Reading the interface of a minibinder against ribonuclease P protein

The starting design is a 69-residue helical minibinder that lays its first helix across the ribonuclease P protein component from Nitrosomonadales, with its N-terminal loop and third helix touching alongside. All structures and binding changes here come from a computer model judging predicted interfaces, and none is measured.

Target sequence: MQTLVMLKKTDEFSSVFSFRKRISSHFFVVHYRPSLSPSMRVGFVVAKKVAKHAVERNYMRRVLREVCRHGLTVSLTADVVIQVQKKFIKQDFSQVNQELNVILNKIQKKLNGE

Starting binder: DEDEMTEEQQDAFFRDMLEVMAEPPKTRREARAAFERLAENSPPELRPLYKKAAERVKELLFPGQSDNQ

Predicted starting complex, target first:
């Protein structure tokens, strides 16, 4: 299992965004691009529009880190920005995990030309 | 590293990027103008980050071009 690598720099986020590819679900819009890195690099975006209070946004980021470290069934060589578009809570964990896995599988197929 | 963003900065930066790219610039000059306007309207702590982003996006969208054409 590879260590989770986070996108943090402006040019990393800009690079993903400029590729202009994304897949949406109930909770997420996931932006992506191919990466030269042998592992997935991931960024999380949880805007104030989605959750007004910082504690709510931090909770969601912790859940996303947990899913990316332990809950994913696919490994891909992509830079991915996971944008939360609807607030989720603890009761939503199973759906959050399922949606991200579905999306990442779709990204893997698209980057492989499928 | 001075290029690394805090989580709050990542949220704000990405939202502002989405607004710029909803009507994407068609030239390097337009990209520069859009990001200069964004930086001027942003909190002061984000301005250096937006300037660095502007240079990166210009190179990604318009590789090898010059701003002074």
């Amino acid at each position: 299992m590879q260590t989770l690598v986070m996108l943090k720099k402006t040019d990393e986020f800009s690079s993903v965004f400029s590729f202009r590819k994304r897949i949406s679900s109930h909770f997420f819009v996931v932006h992506y691009r191919p990466s030269l890195s042998p592992s997935m690099r991931v960024g999380f975006v949880v805007a104030k529009k989605v959750a007004k209070h910082a504690v709510e946004r931090n909770y969601m980021r912790r859940v996303l880190r947990e899913v990316c470290r332990h809950g994913l069934t696919v490994s891909l060589t992509a830079d991915v920005v996971i944008q939360v578009q609807k607030k989720f809570i603890k009761q939503d964990f199973s759906q959050v995990n399922q949606e991200l896995n579905v999306i990442l599988n779709k990204i893997q197929k698209k980057l492989n030309g499928e | 590293d001075e290029d690394e963003m805090t989580e709050e900065q990542q949220d704000a930066f990405f939202r502002d990027m989405l607004e710029v790219m909803a009507e994407p610039p068609k030239t390097r000059r337009e990209a520069r103008a859009a990001f200069e306007r964004l930086a001027e309207n942003s909190p002061p702590e984000l301005r250096p980050l937006y300037k660095k982003a502007a240079e990166r996006v210009k190179e990604l969208l318009f590789p090898g071009q010059s701003d002074n054409q």

Binder F14 sits among target F13, F17, H31, V45 and V81, while M17, L18 and M21 gather around target F17. Nearby, E7 and D11 meet a basic patch around target R61. Both chains have a D11 and an F13, so I label target residues throughout; anything unlabelled belongs to the binder. Each mutant is compared with the parent, meaning the best design so far.

The first mutant has E to L at position 8, F to L at position 14 and M to R at position 17. E8 grazes target K48, F14 fills that largely hydrophobic site, and M17 leans on target F17. Should the binder carry these edits, its predicted affinity falls sharply. No reliable pose emerges, but shrinking the central aromatic and putting a charge beside it are both plausible causes.

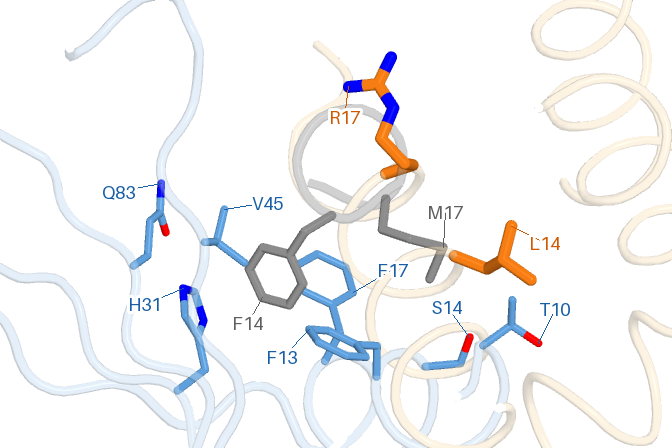
F to L at position 14 and M to R at position 17, overlaid on the parent's pose, with old side chains gray, new ones orange and target residues, including F13, F17 and V45, blue. The close-ups each come from a single predicted structure, whose polar contacts are dashed; only those that persist from model to model count as bonds in the text.

L to Q at position 18 replaces a leucine resting on target F17. Introduce it and you get no real shift in predicted binding, so the parent stays. Glutamine keeps that contact and hydrogen bonds to target Q83, suggesting that this spot accepts a polar group.

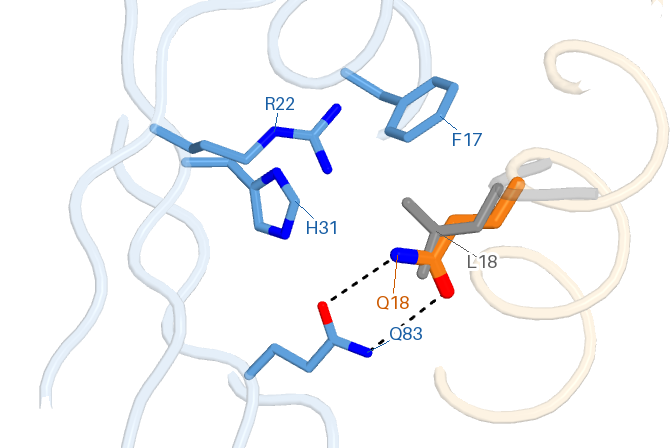
L to Q at position 18, with target F17, R22, H31 and Q83.

D to F at position 11 now joins L to Q at position 18, the neighbor of target F17. D11 touches target V46 and A47, hydrogen bonds to the former's backbone and forms a salt bridge with target R61. The pair is worth a look, because it impairs predicted binding. The pose is uncertain, but since Q18 alone is neutral, suspicion falls on position 11.

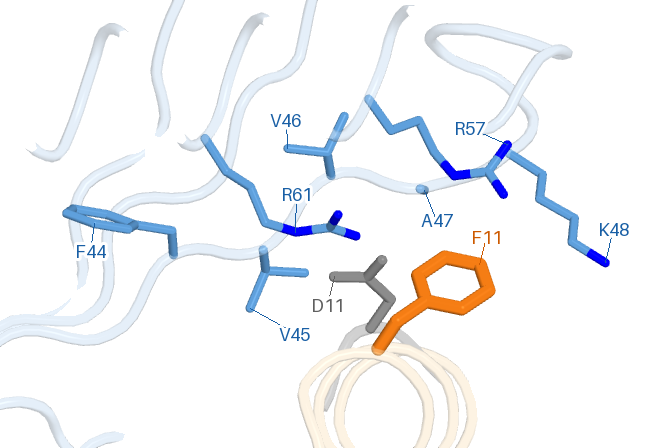
D to F at position 11, with target V46, A47 and R61.

Another mutant combines D to E at position 1 with D to F at position 11, whose aspartates pair with target K9 and R61 respectively. Against the parent: predicted to be far weaker. There is no dependable pose to inspect, though the first edit preserves its charge and the second removes one, making F11 the likelier culprit.

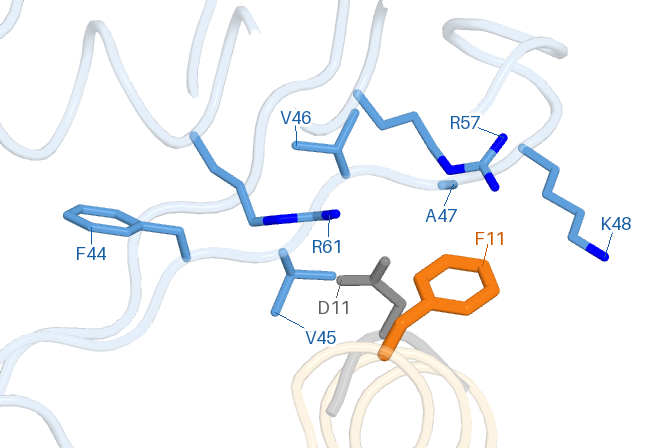
D to F at position 11, beside target V46, K48, R57 and R61.

Next come E to D at position 2, D to G at position 16 and L to Q at position 18. Of the old residues, only L18 has a steady partner, target F17. Should the binder carry all three, its predicted affinity rises, and this becomes the parent. Q18 again reaches target Q83, while M17 and L60 settle against target S14. Since Q18 alone is neutral and the other two make no lasting contact, the interface doesn't explain the gain.

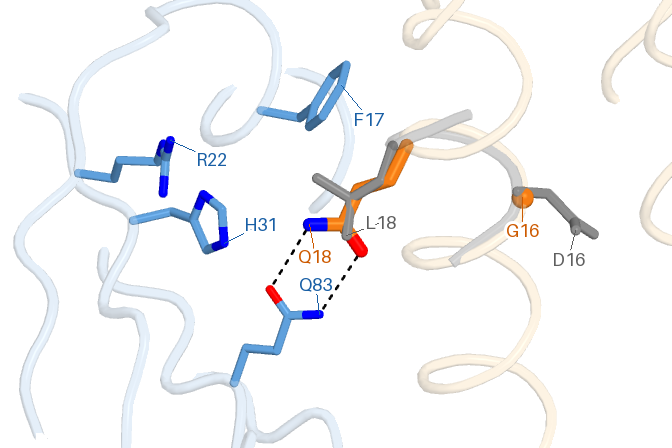
L to Q at position 18 and D to G at position 16, with target F17 and Q83.

D to F at position 11 now comes alone, replacing the aspartate that engages target V45, V46 and R61. Introduce it and you get a steep decline in predicted binding, with no trustworthy pose. This isolates the edit. Phenylalanine can make neither the salt bridge nor the hydrogen bond, which probably accounts for its poor showing in every background.

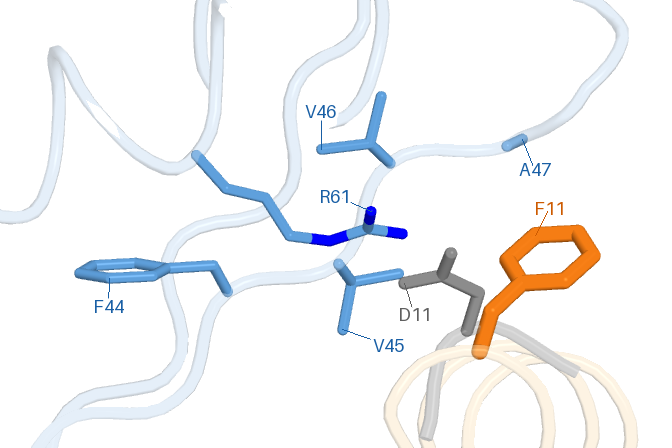
D to F at position 11, with target V45, V46 and R61.

Q to Y at position 10 changes a residue lying against target F13. It deserves a look, because it badly impairs modelled binding. The model cannot place this mutant with confidence; perhaps the site depends on glutamine's particular shape and polar tip.

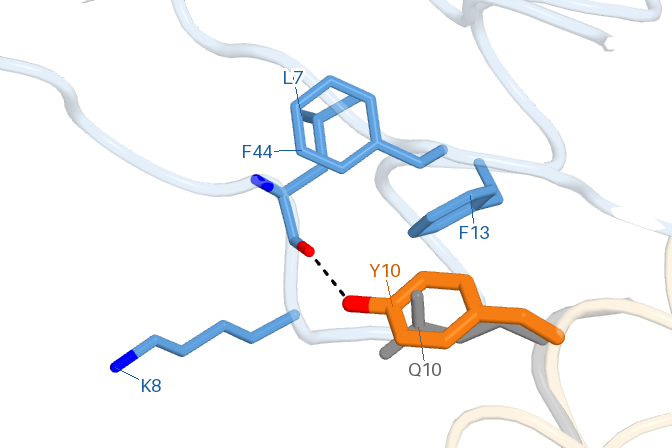
Q to Y at position 10, with target L7, K8, F13 and F44.

Take Q to N at position 10, Q to L at position 18 and N to H at position 41. Q10 touches target F13, Q18 touches target F17 and Q83, and N41 has no steady partner. This trio versus the parent: much weaker, as predicted. Without a firm pose the blame can't be divided, though asparagine may be too short to stand in for glutamine.

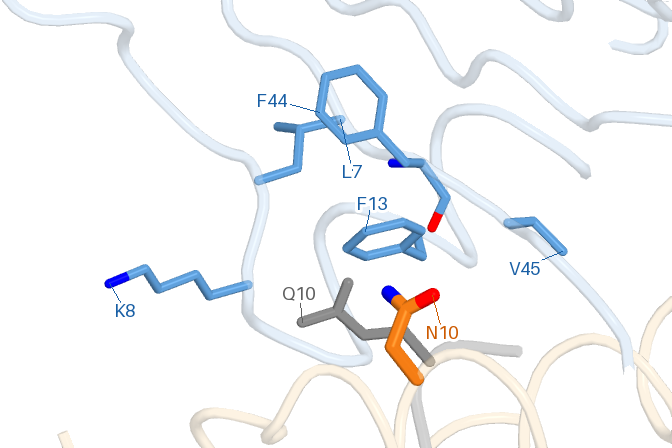
Q to N at position 10, with target L7, F13, F44 and V45.

Now consider D to E at position 3, Q to M at position 10 and M to R at position 21. D3 brushes target K8, K9 and T10, while Q10 and M21 rest on target F13 and F17 respectively. Should the binder carry these, its computed affinity drops a long way. No clear pose results, and disturbing the cover over either aromatic ring could be responsible.

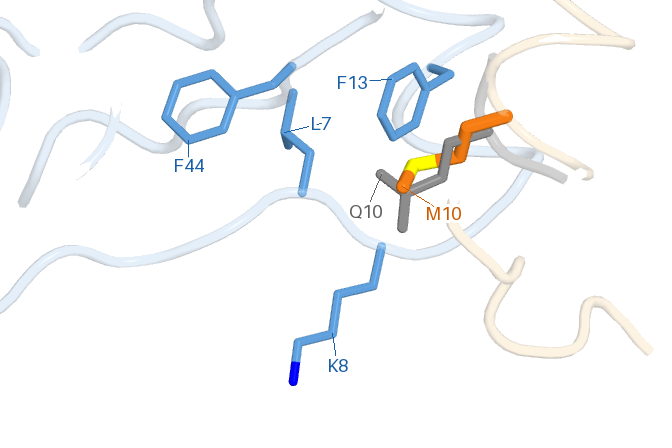
Q to M at position 10, with target L7, K8, F13 and F44.

A related mutant has D to E at position 3, Q to M at position 10 and L to Q at position 60. Besides the contacts just described for D3 and Q10, L60 lies on target S14 and has a backbone hydrogen bond with target S18. Introduce these and you get a decline in predicted binding. M10 still meets target F13, and Q60 hydrogen bonds to target S15 and S18, but F14 loses target F13. Extra bonds at the rim apparently don't make up for changes at the center.

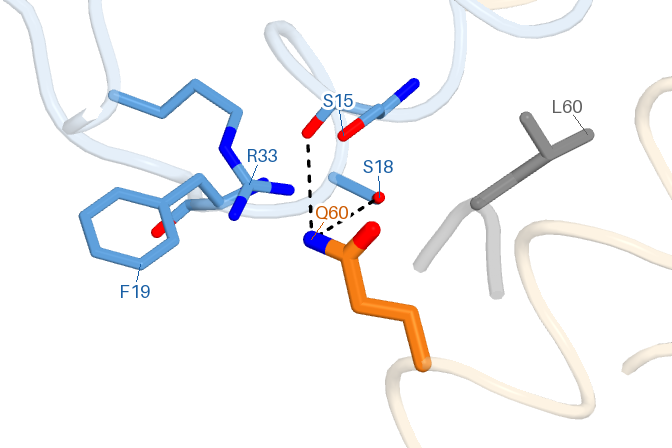
L to Q at position 60, with the parent overlaid on the new pose, near target S15 and S18.

Q to W at position 18 replaces the glutamine spanning target F17 and Q83. It is worth a look, because it weakens predicted binding. Tryptophan spreads over target F17, R22 and H31, but the hydrogen bond goes, and M17 and L60 leave target S14. Leucine manages without that bond, so bulk seems the likelier problem.

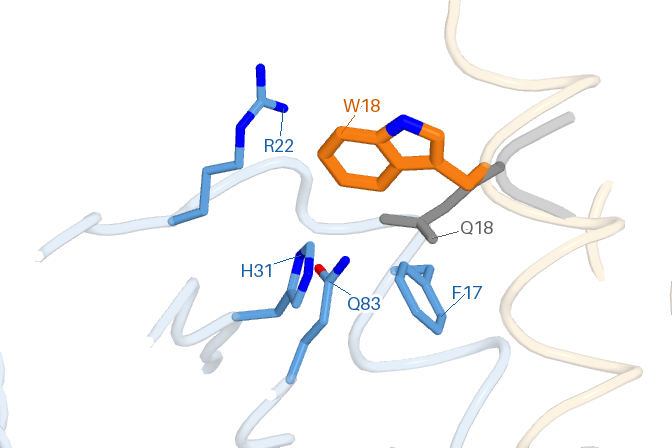
Q to W at position 18, with target F17, R22, H31 and Q83.

At the edges, take D to E at position 3, E to N at position 4 and L to E at position 60. D3 and E4 lie by target K8 and K9, and L60 by target S14 and S18. Against the parent: about equivalent in predicted binding, so nothing is kept. E60 gains a salt bridge with target R33 while N4 lets go of target K9. These may cancel, or may simply matter little.

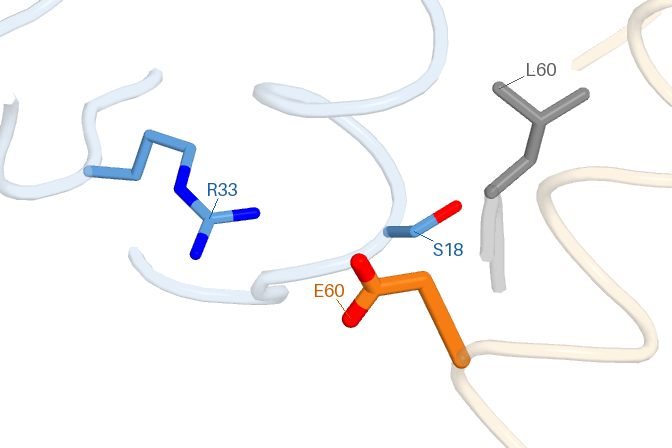
L to E at position 60, with the parent overlaid on the new pose, near target S18 and R33.

Three charges go with E to Q at position 8, R to Q at position 15 and R to S at position 56. E8 pairs with target R57 and R61, R15 sits near the like-charged target K49, and R56 skims target D11. Should the binder carry these, its predicted affinity holds about steady, and the parent stands. Q8 has no steady contact, and Q15 and S56 touch only lightly. Either the E8 salt bridges are dispensable or relief of repulsion offsets their loss, as far as I can infer.

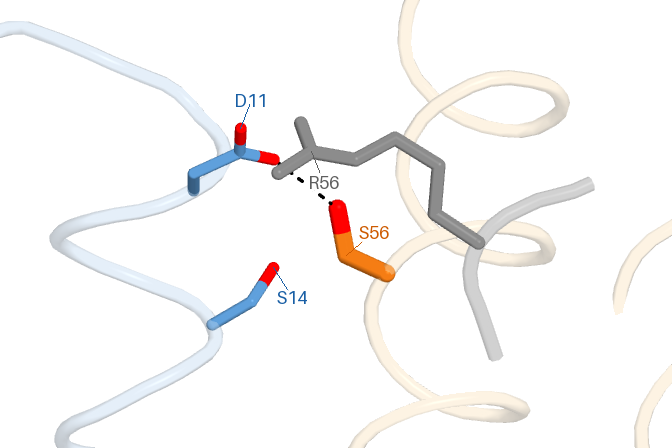
R to S at position 56, with the parent overlaid on the new pose, near target D11 and S14.

E to V at position 8 and Q to I at position 10 replace the partners of those two target arginines and of target F13. Introduce both and you get a decline in modelled binding. V8 disengages, while I10 keeps target F13. Losing E8 is tolerated in the previous mutant, which points toward position 10, although both beta-branched residues could also strain the helix.

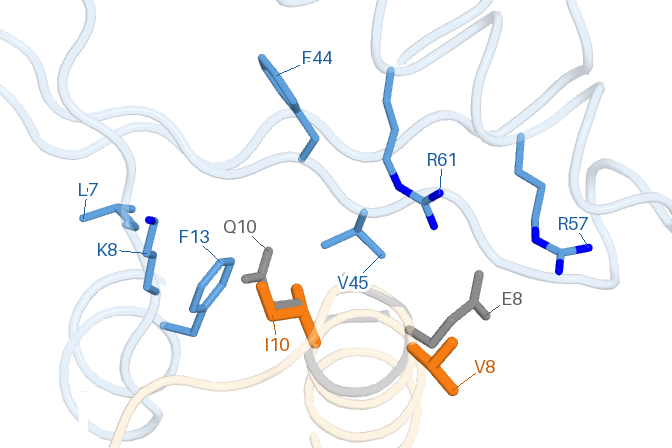
Q to I at position 10 and E to V at position 8, with target F13, R57 and R61.

Next are E to Y at position 7 and K to R at position 52. E7 forms salt bridges with target R61 and R65, and K52 has no regular contact. The pair is worth a look, because it improves predicted binding, and it becomes the parent. Y7 lies against target R61, while R52 stays unengaged. An aromatic ring against arginine could offer a cation-pi interaction, but neither edit is tested alone.

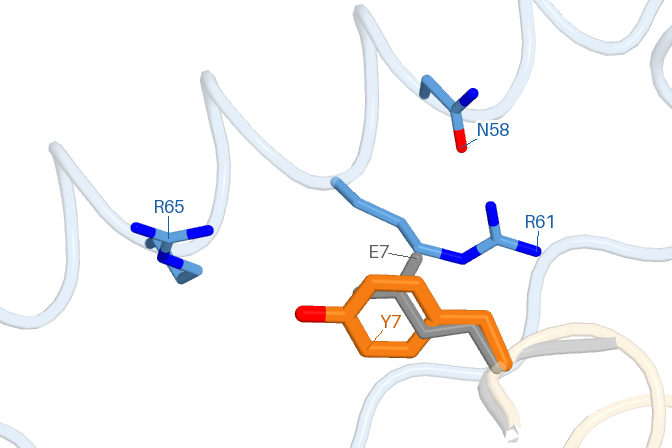
E to Y at position 7, with target N58, R61 and R65.

Consider F to N at position 13, M to V at position 21 and L to P at position 60. Binder F13 covers target T10, F13 and S14, M21 meets target F17, and L60 has a backbone hydrogen bond with target S14. This set versus the parent: predicted to be far weaker. The pose is unresolved, but lost hydrophobic surface and a proline in the third helix could each hurt.

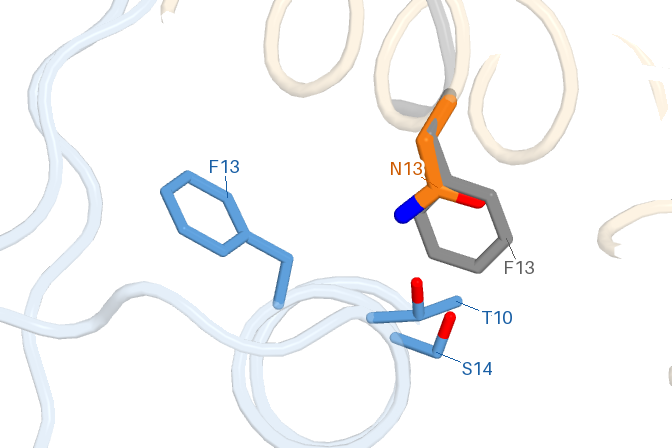
F to N at position 13, with target T10, F13 and S14.

D to F at position 3 removes an acid sitting close to another, target D11. Should the binder carry it, its expected affinity falls. F3 only grazes target K8, K9 and T10, D2 moves up against target D11, and R56 loses its hydrogen bond to target T10. The repulsion seems merely to move, while the ring finds little to bury itself against.

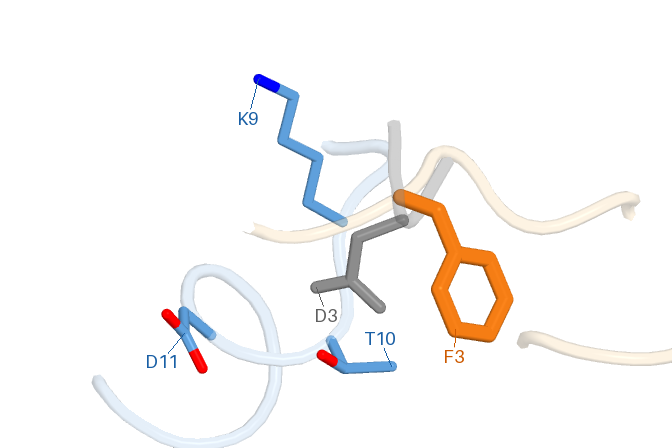
D to F at position 3, with target K9, T10 and D11.

K to P at position 26 alters a loop residue with no lasting target contact. Introduce it and you get a large improvement in predicted binding, making this the parent. P26 also stays off the target, but M17 now reaches target F13 and L61 reaches target F17. Direct contact can't explain the gain; proline may stiffen the loop and help seat the helices.

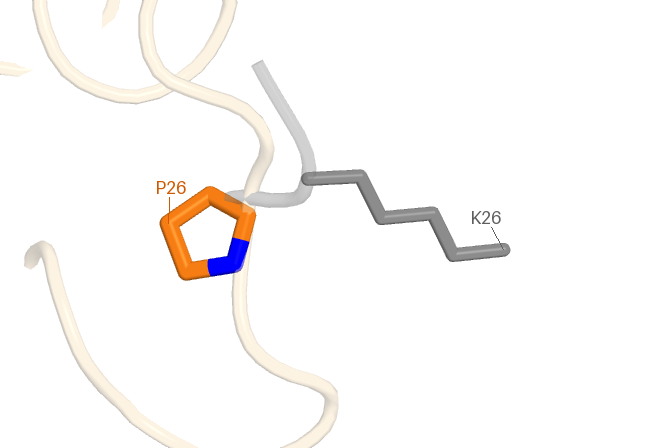
K to P at position 26, with the parent overlaid on the new pose and no target residue near enough to draw.

D to E at position 2 comes with R to P at position 56. D2 brushes target K9, while R56 hydrogen bonds to target T10 and pairs with target D11. This mutant merits a look, because it severely impairs predicted binding. E2 has no steady contact, P56 touches only target S14, and M17 loses target F13. Serine at position 56 is tolerated in an earlier combination, so I suspect helix disruption more than the missing charge.

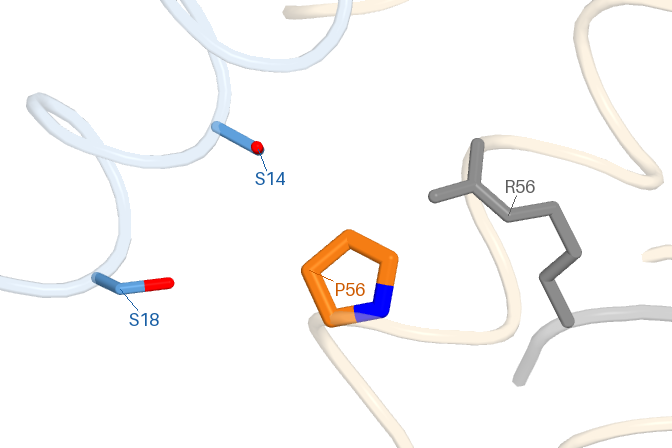
R to P at position 56, with the parent overlaid on the new pose, near target S14 and S18.

The best design overall is the P26 mutant, which also carries D2, Y7, G16, Q18 and R52. It is predicted to bind far better than the start, with a confidently modelled interface.

Final binder: DDDEMTYEQQDAFFRGMQEVMAEPPPTRREARAAFERLAENSPPELRPLYKRAAERVKELLFPGQSDNQ

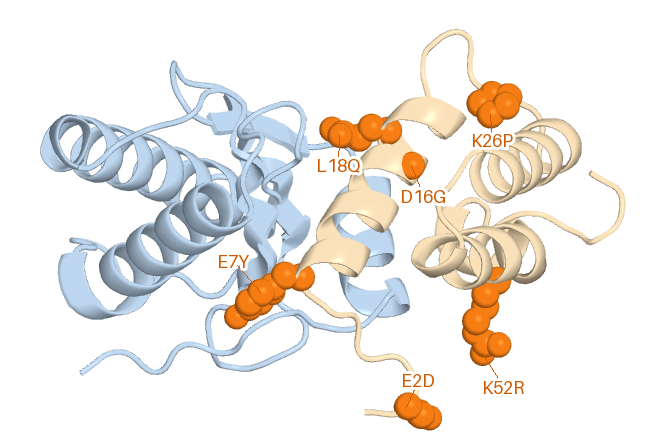
The final complex, with the target pale blue, the binder pale orange and side chains that differ from the start as orange spheres.

For this target, the predictions favor a helix that covers target F13 and F17 with aromatics at positions 13 and 14 and methionines at 17 and 21, though these are only changed in combination. The evidence is more direct for aspartate at position 11, facing target R61 and the target V46 backbone, and for glutamine at position 10, where every replacement tried comes with a loss. Position 18 suits a medium-sized side chain such as glutamine or leucine. Tyrosine at position 7 against target R61 belongs to a favored pair of edits, and proline at loop position 26 is favored on its own.

The predictions go against bulky rings at positions 3, 10, 11 and 18, and against combinations that put arginine onto the hydrophobic patch or proline into the third helix. They give little reward for extra polar contacts at the rim, and favor keeping the central packing intact.